# Shaping a minibinder for a PhnB-like protein

A tryptophan on a β-strand marks this site on a PhnB-like domain-containing protein from Actinomycetes. The site extends across neighbouring strands and loops onto helices, and the binder is a helical miniprotein of 94 residues. All structures and binding effects here are computed, and none has been measured.

Target sequence: MSFLVSCTDQDEVDYYWSRLTDGGQESQCGWCKDRYGLSWQIVPERLFELLTDPEPARAVAATKAMRGMRKIVIADLEEAVGQV

Starting binder: SKYELLIELKRIVKSGDDEEMFRFVRRLVDALRKESDLERIRGFLEEVIDIMKEASKETAEMFIVLLHAQSRKLSPSSQRVVREVLRELAEYLQ

Predicted complex (target, then binder):
Amino acid sequence: MSFLVSCTDQDEVDYYWSRLTDGGQESQCGWCKDRYGLSWQIVPERLFELLTDPEPARAVAATKAMRGMRKIVIADLEEAVGQV
Amino acid sequence: SKYELLIELKRIVKSGDDEEMFRFVRRLVDALRKESDLERIRGFLEEVIDIMKEASKETAEMFIVLLHAQSRKLSPSSQRVVREVLRELAEYLQ
Repeated sequence: MSFLVSCTDQDEVDYYWSRLTDGGQESQCGWCKDRYGLSWQIVPERLFELLTDPEPARAVAATKAMRGMRKIVIADLEEAVGQV
Repeated sequence: SKYELLIELKRIVKSGDDEEMFRFVRRLVDALRKESDLERIRGFLEEVIDIMKEASKETAEMFIVLLHAQSRKLSPSSQRVVREVLRELAEYLQ
């Protein structure tokens, strides 16, 4: 069983991430597992916007930045995309 | 063709290249958008995730995020099929 949680901002991402990983496990790209073994993906709406940006260089930059993350950090995505 | 997409995916799974995976997922969604038969969509996606089961956990997790993002432009019924197949892959990775 797995769930997708779409968040509006970083505060909401941080909230779900901390709650679900307490007694659980962190993984990559916004994935985590809670203490009951259920898998969750915690993603801000901004990530989806950046991954589908009409400018390929910006979308690729977001993709590469996300690979290096466990919890998704919007500011870091924005920084990576802004450097293209 | 579908065969070209599957061959390309097998190569990307071995390389683990994030840019190649991003471009593959975009092409996959473009192909799915042109298909209206949900059973054909499901069948093809099952072949795709069978290949993804050979990837590293990190690469498969990346694939799931990318496909979720790109599939949002598909019809609601196609999006449901995508979500169902991706749930199968996510559970395999546990």

The binder's helix 4 runs from the target's Trp31 to its Phe48 and Leu51, with helix 2 beside the target's Val60 and helix 5 near the target's N-terminus. Each variant carries replacements in the binder and is compared with the parent, the best design up to that point.

## 1. A69M

In the A69M variant, the predicted interaction with the target is preserved. Ala69, on helix 4, rests against the target's Phe48 and Leu51, and methionine reaches further, to Val43 and Leu47. The binder's Gln70 and Gln94 each lose a hydrogen bond, which may offset the added hydrophobic contact. The parent stays.

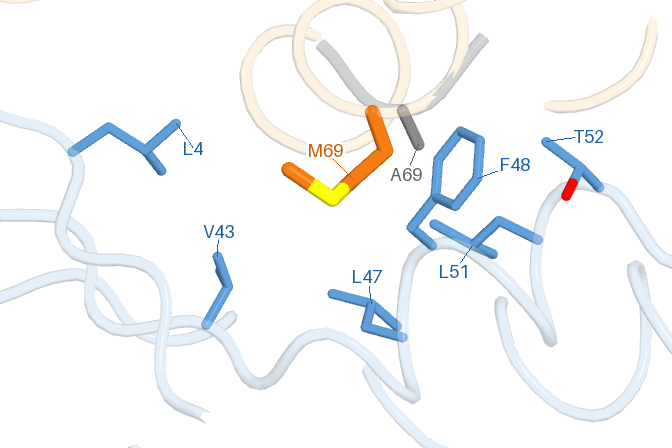
A69M near target Leu47, Phe48 and Leu51, with the old side chain gray, the new one orange and target residues blue. Each close-up shows one of several predicted models, with close polar atoms joined by dashes; some don't hold up in repeat predictions, and the text doesn't count them.

## 2. V65K and R72F

Together, V65K and R72F greatly reduce predicted engagement, and no reliable bound arrangement emerges. In the parent's helix 4, Val65 touches the target's Met66, while Arg72 lies against target Phe48 and forms a salt bridge with Glu45. Burying a lysine or losing that bridge could each be costly, but the effects cannot be separated. Both replacements are dropped.

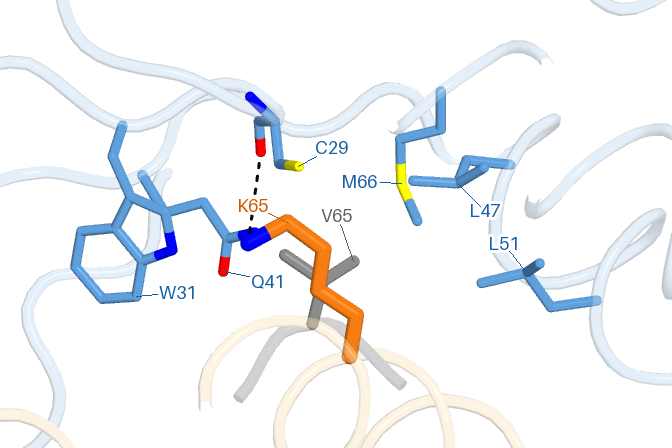
V65K with target Trp31, Leu47, Leu51 and Met66.

## 3. F22K

The modelled grip of the F22K variant loosens severely, leaving its placement on the target uncertain. Phe22, on helix 2, covers the target's Ala59 and Val60. These nonpolar side chains probably offer nothing to compensate a lysine's charge for lost water. Phenylalanine stays.

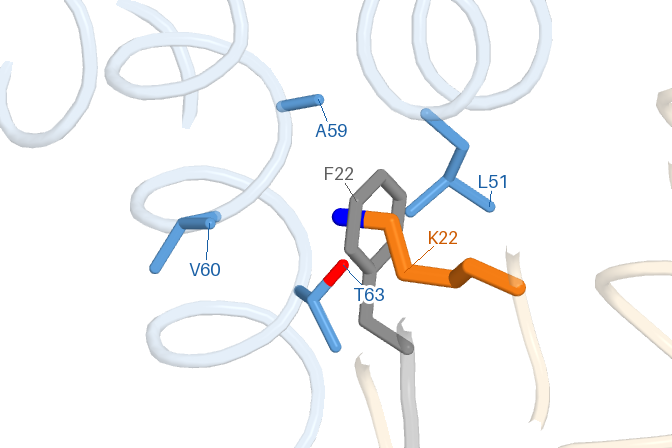
F22K beside target Ala59, Val60 and Thr63.

## 4. A90F and E91W

The predicted verdict on A90F with E91W, both on helix 5, is greatly reduced binding. Phe90 keeps alanine's contact with the target's Trp31 and adds Phe3 and Ser39. Trp91 only grazes target Leu38, giving up glutamate's contact and backbone hydrogen bond with Met1. The binder's Thr59 and Glu61 also lose hydrogen bonds, suggesting that the added bulk shifts the fit. The pair is discarded.

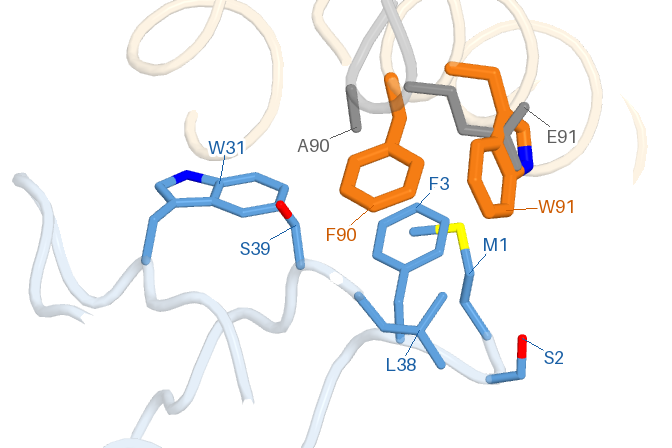
A90F and E91W among target Met1, Phe3, Trp31, Leu38 and Ser39.

## 5. E61L

Carrying E61L, the binder is expected to attach more firmly. Glu61, on helix 4, lies against the target's Trp31 and hydrogen-bonds to Ser27. Leucine keeps only the tryptophan contact, but a hydrocarbon plausibly suits the indole ring better than a carboxylate does. The binder's Glu58 also gains a salt bridge with target Arg67. This variant becomes the parent.

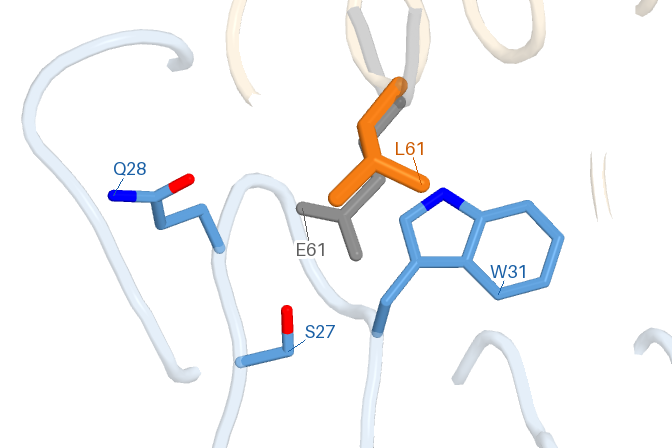
E61L beside target Ser27, Gln28 and Trp31.

## 6. T59Q

T59Q takes predicted binding down from the new parent's level. Thr59, on helix 4, hydrogen-bonds to the target's Arg67, whereas glutamine finds no lasting partner. The short hydroxyl-bearing side chain seems to fit a geometry that the longer, more flexible amide misses. Threonine is retained.

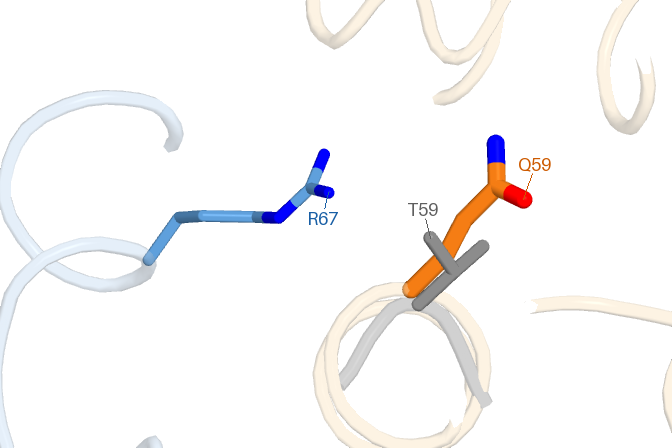
T59Q beside target Arg67.

## 7. R87K

With R87K, the computed interaction holds steady. Arg87, on helix 5, only brushes the target's Ser2, and lysine settles against Phe3 instead. Exchanging one long, positive side chain for another appears to matter little here, and the parent is unchanged.

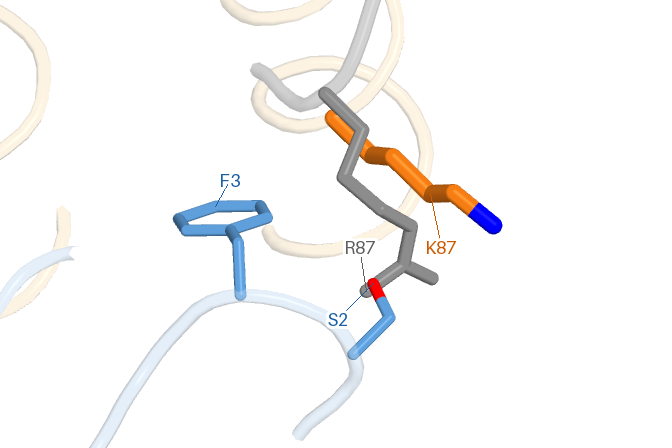
R87K near target Ser2 and Phe3.

## 8. F22V

F22V improves predicted engagement. Valine keeps phenylalanine's contact with the target's Val60 and trades Ala59 for Thr63. Elsewhere, the binder's Arg26 gains a hydrogen bond to the backbone of target Asp53, Asp18 reaches target Thr63, and Met62 regains contact with target Met66. A smaller side chain that remains nonpolar, unlike lysine, may let helix 2 sit closer. Val22 joins Leu61 in the parent.

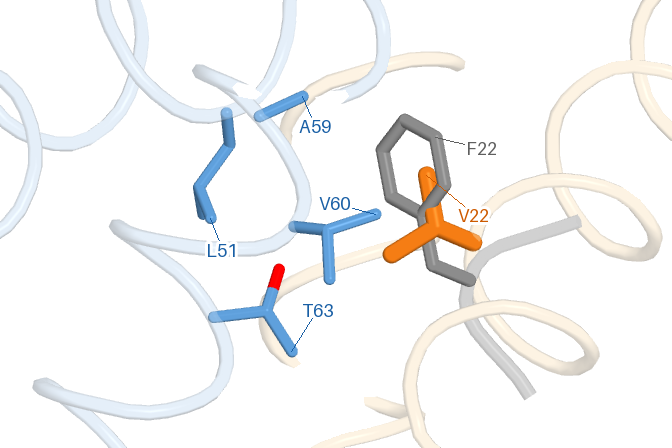
F22V beside target Ala59, Val60 and Thr63.

## 9. R23Y

The modelled grip of the R23Y variant neither tightens nor loosens. Arg23, on helix 2, has no stable partner. Tyrosine meets the target's Pro56, and the binder's Arg26 adds a hydrogen bond to the backbone of target Leu51. Aromatic rings often pair well with proline, so the contacts leave the lack of gain unexplained. Arginine stays.

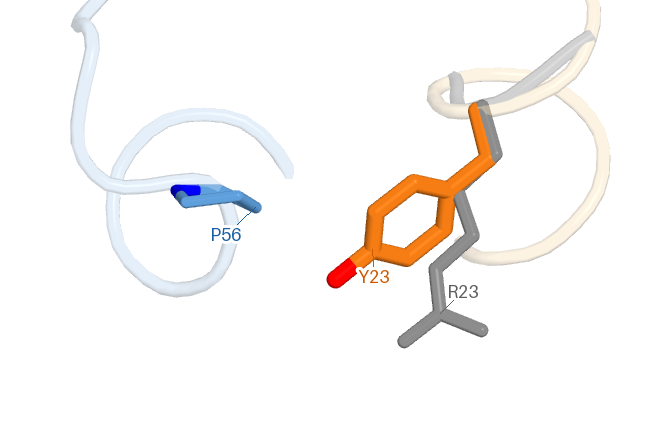
R23Y beside target Pro56.

## 10. V22I and K57D

For V22I with K57D, the prediction is reduced binding. Isoleucine touches the same target residues as valine, Val60 and Thr63. On helix 4, Lys57 skims target Ser27, while aspartate makes no steady contact. The binder's Thr59 loses its bond to target Arg67, and Asp18 and Leu66 also lose contacts. Either the extra bulk or the charge reversal could be responsible, and neither is kept.

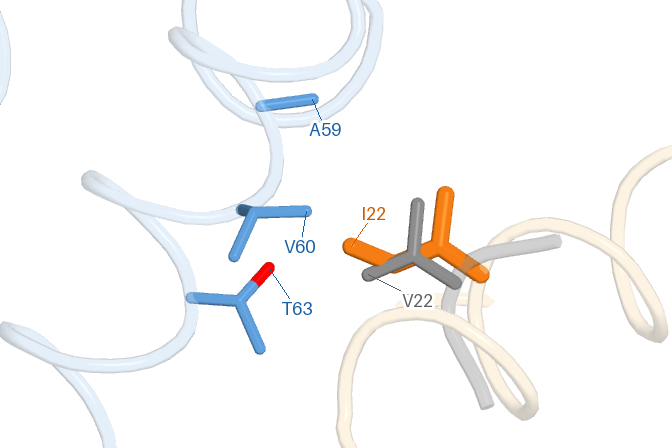
V22I beside target Ala59, Val60 and Thr63.

## 11. Q94N

Carrying Q94N, the binder should attach with equal firmness, according to the prediction. The C-terminal Gln94 leans on the target's Lys33 and hydrogen-bonds to Ser39, while asparagine hydrogen-bonds to both. Either amide seems to serve at this polar edge, and glutamine remains.

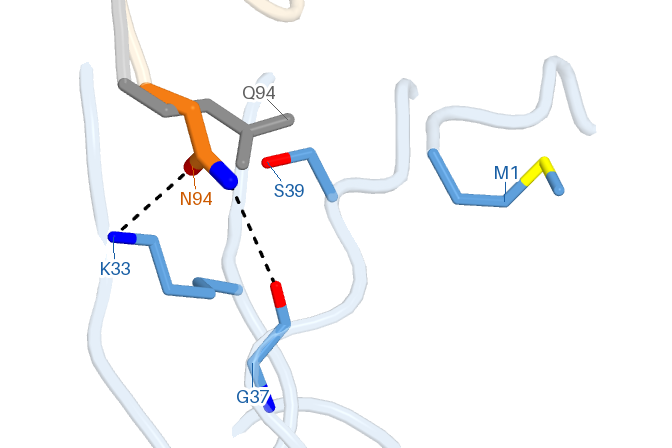
Q94N near target Lys33 and Ser39.

## 12. E58K

E58K leaves predicted binding flat. Lysine at this helix 4 position still lies along the target's Gln28 and Arg67, but cannot form glutamate's salt bridge with the arginine. Tolerance of a charge reversal suggests that this bridge contributes little. The parent keeps Glu58.

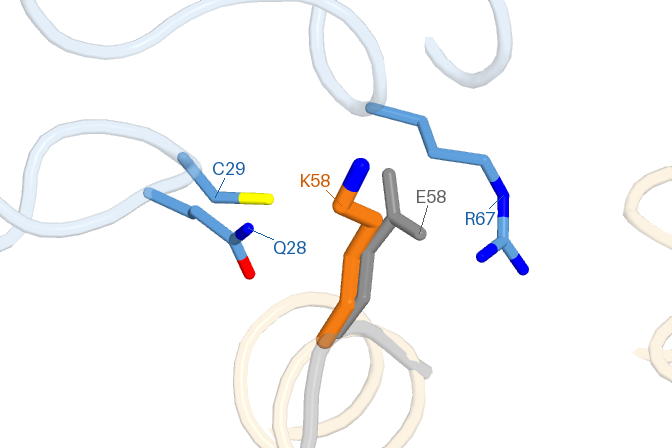
E58K near target Gln28, Cys29 and Arg67.

## 13. Q70I

In the Q70I variant, the modelled interaction is about as strong as before. Gln70, on helix 4, touches the target's Thr52 and hydrogen-bonds to the backbone of Leu51, whereas isoleucine only grazes them. The bond appears dispensable, perhaps because water can replace it. Isoleucine is not adopted.

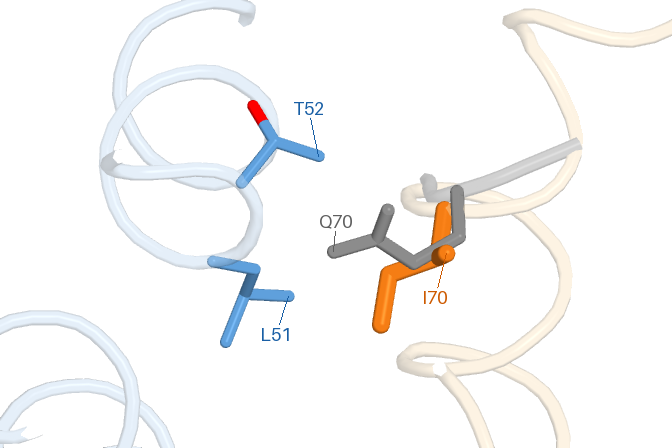
Q70I beside target Leu51 and Thr52.

## 14. H68Q and R87Q

The combined effect of H68Q and R87Q is improved predicted engagement. His68, on helix 4, makes only glancing contact with the target's Gln41 and Phe48; glutamine hydrogen-bonds to the former and rests against the latter. On helix 5, Gln87 turns arginine's faint contact with target Ser2 into hydrogen bonds to its side chain and backbone. Amides both donate and accept such bonds, which may suit these neutral partners and outweigh Gln70 losing its backbone bond. Both replacements enter the parent, with their separate contributions unknown.

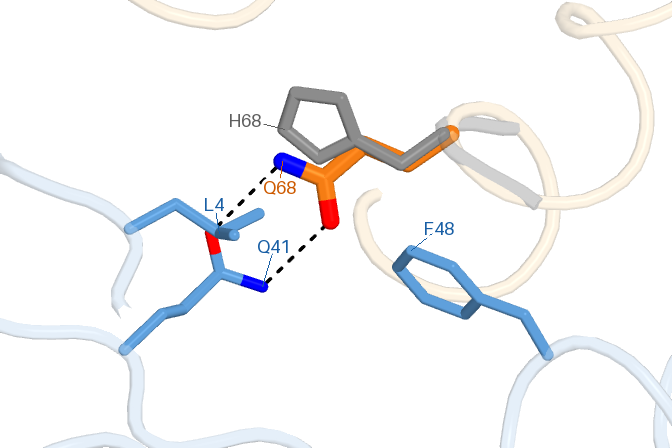
H68Q near target Leu4, Gln41 and Phe48.

## 15. E19M

The computed grip of the E19M variant matches the parent's. Glu19, on helix 2, touches the target's Val60, and methionine adds Pro56. Contacts elsewhere rearrange, with the binder's Val65 meeting target Trp31 as Ala90 leaves it. The extra nonpolar contact brings no evident net benefit, so glutamate stays.

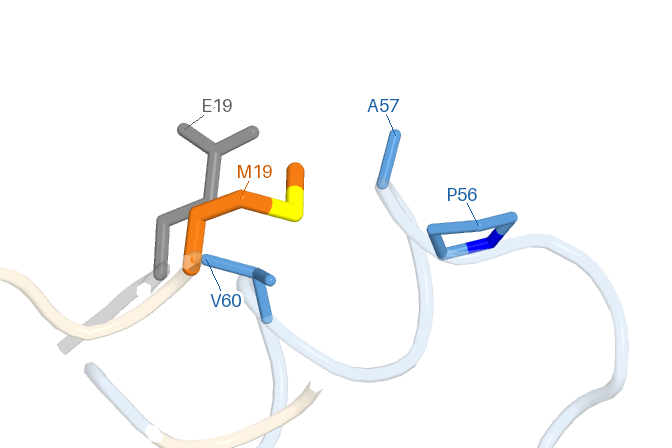
E19M near target Pro56, Ala57 and Val60.

## 16. E19D

The predicted verdict on E19D is unchanged binding. The shorter aspartate still reaches the target's Val60. Since methionine is also tolerated, this position seems fairly indifferent to length and charge. The parent stands.

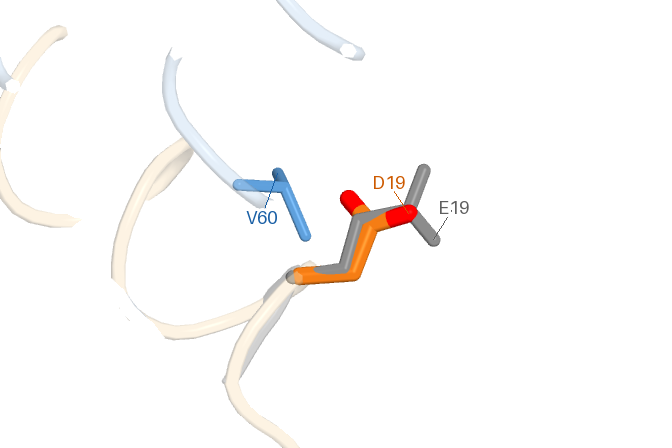
E19D beside target Val60.

## The resulting design

The best design is variant 14, carrying F22V, E61L, H68Q and R87Q. It is predicted to bind far better than the starting design, with a confidently modelled interface.

Final binder: SKYELLIELKRIVKSGDDEEMVRFVRRLVDALRKESDLERIRGFLEEVIDIMKEASKETALMFIVLLQAQSRKLSPSSQRVVREVLQELAEYLQ

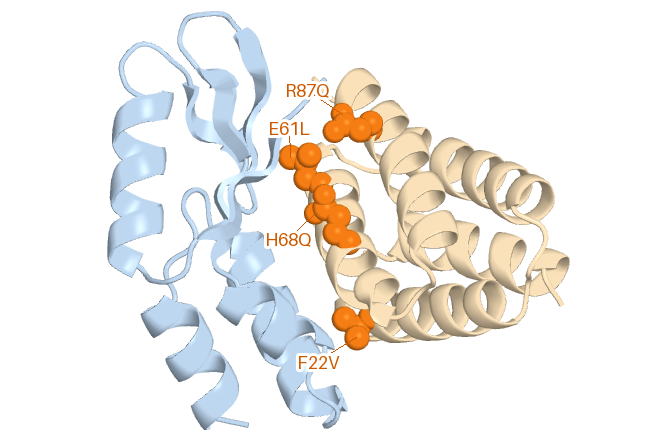
The final complex, with the target pale blue, the binder pale orange and side chains that differ from the start as orange spheres.

## What this target wants

The predictions favor a nonpolar centre. The binder's Leu61, Ile64 and Ala90 cover the target's Trp31, with leucine preferred to glutamate at 61. Binder Met62, Val65, Leu66 and Ala69 meet the patch formed by target Phe48, Leu51, Thr63 and Met66. Against target Val60 and Thr63, binder position 22 does best with a compact hydrophobic residue, valine.

Around that centre, they favor well-placed polar groups: binder Thr59 and Asp18 at target Arg67, Glu91 at the backbone of target Met1, and the glutamine pair at 68 and 87 facing target Gln41 and Ser2. Binder positions 19, 23, 58, 69, 70 and 94 accept the alternatives tried without gain, so more contact alone is a poor guide.

The predictions argue against lysine at 22 and glutamine at 59. They also disfavor the pairs V65K with R72F, A90F with E91W, and V22I with K57D, although the individual replacements in those pairs remain untested.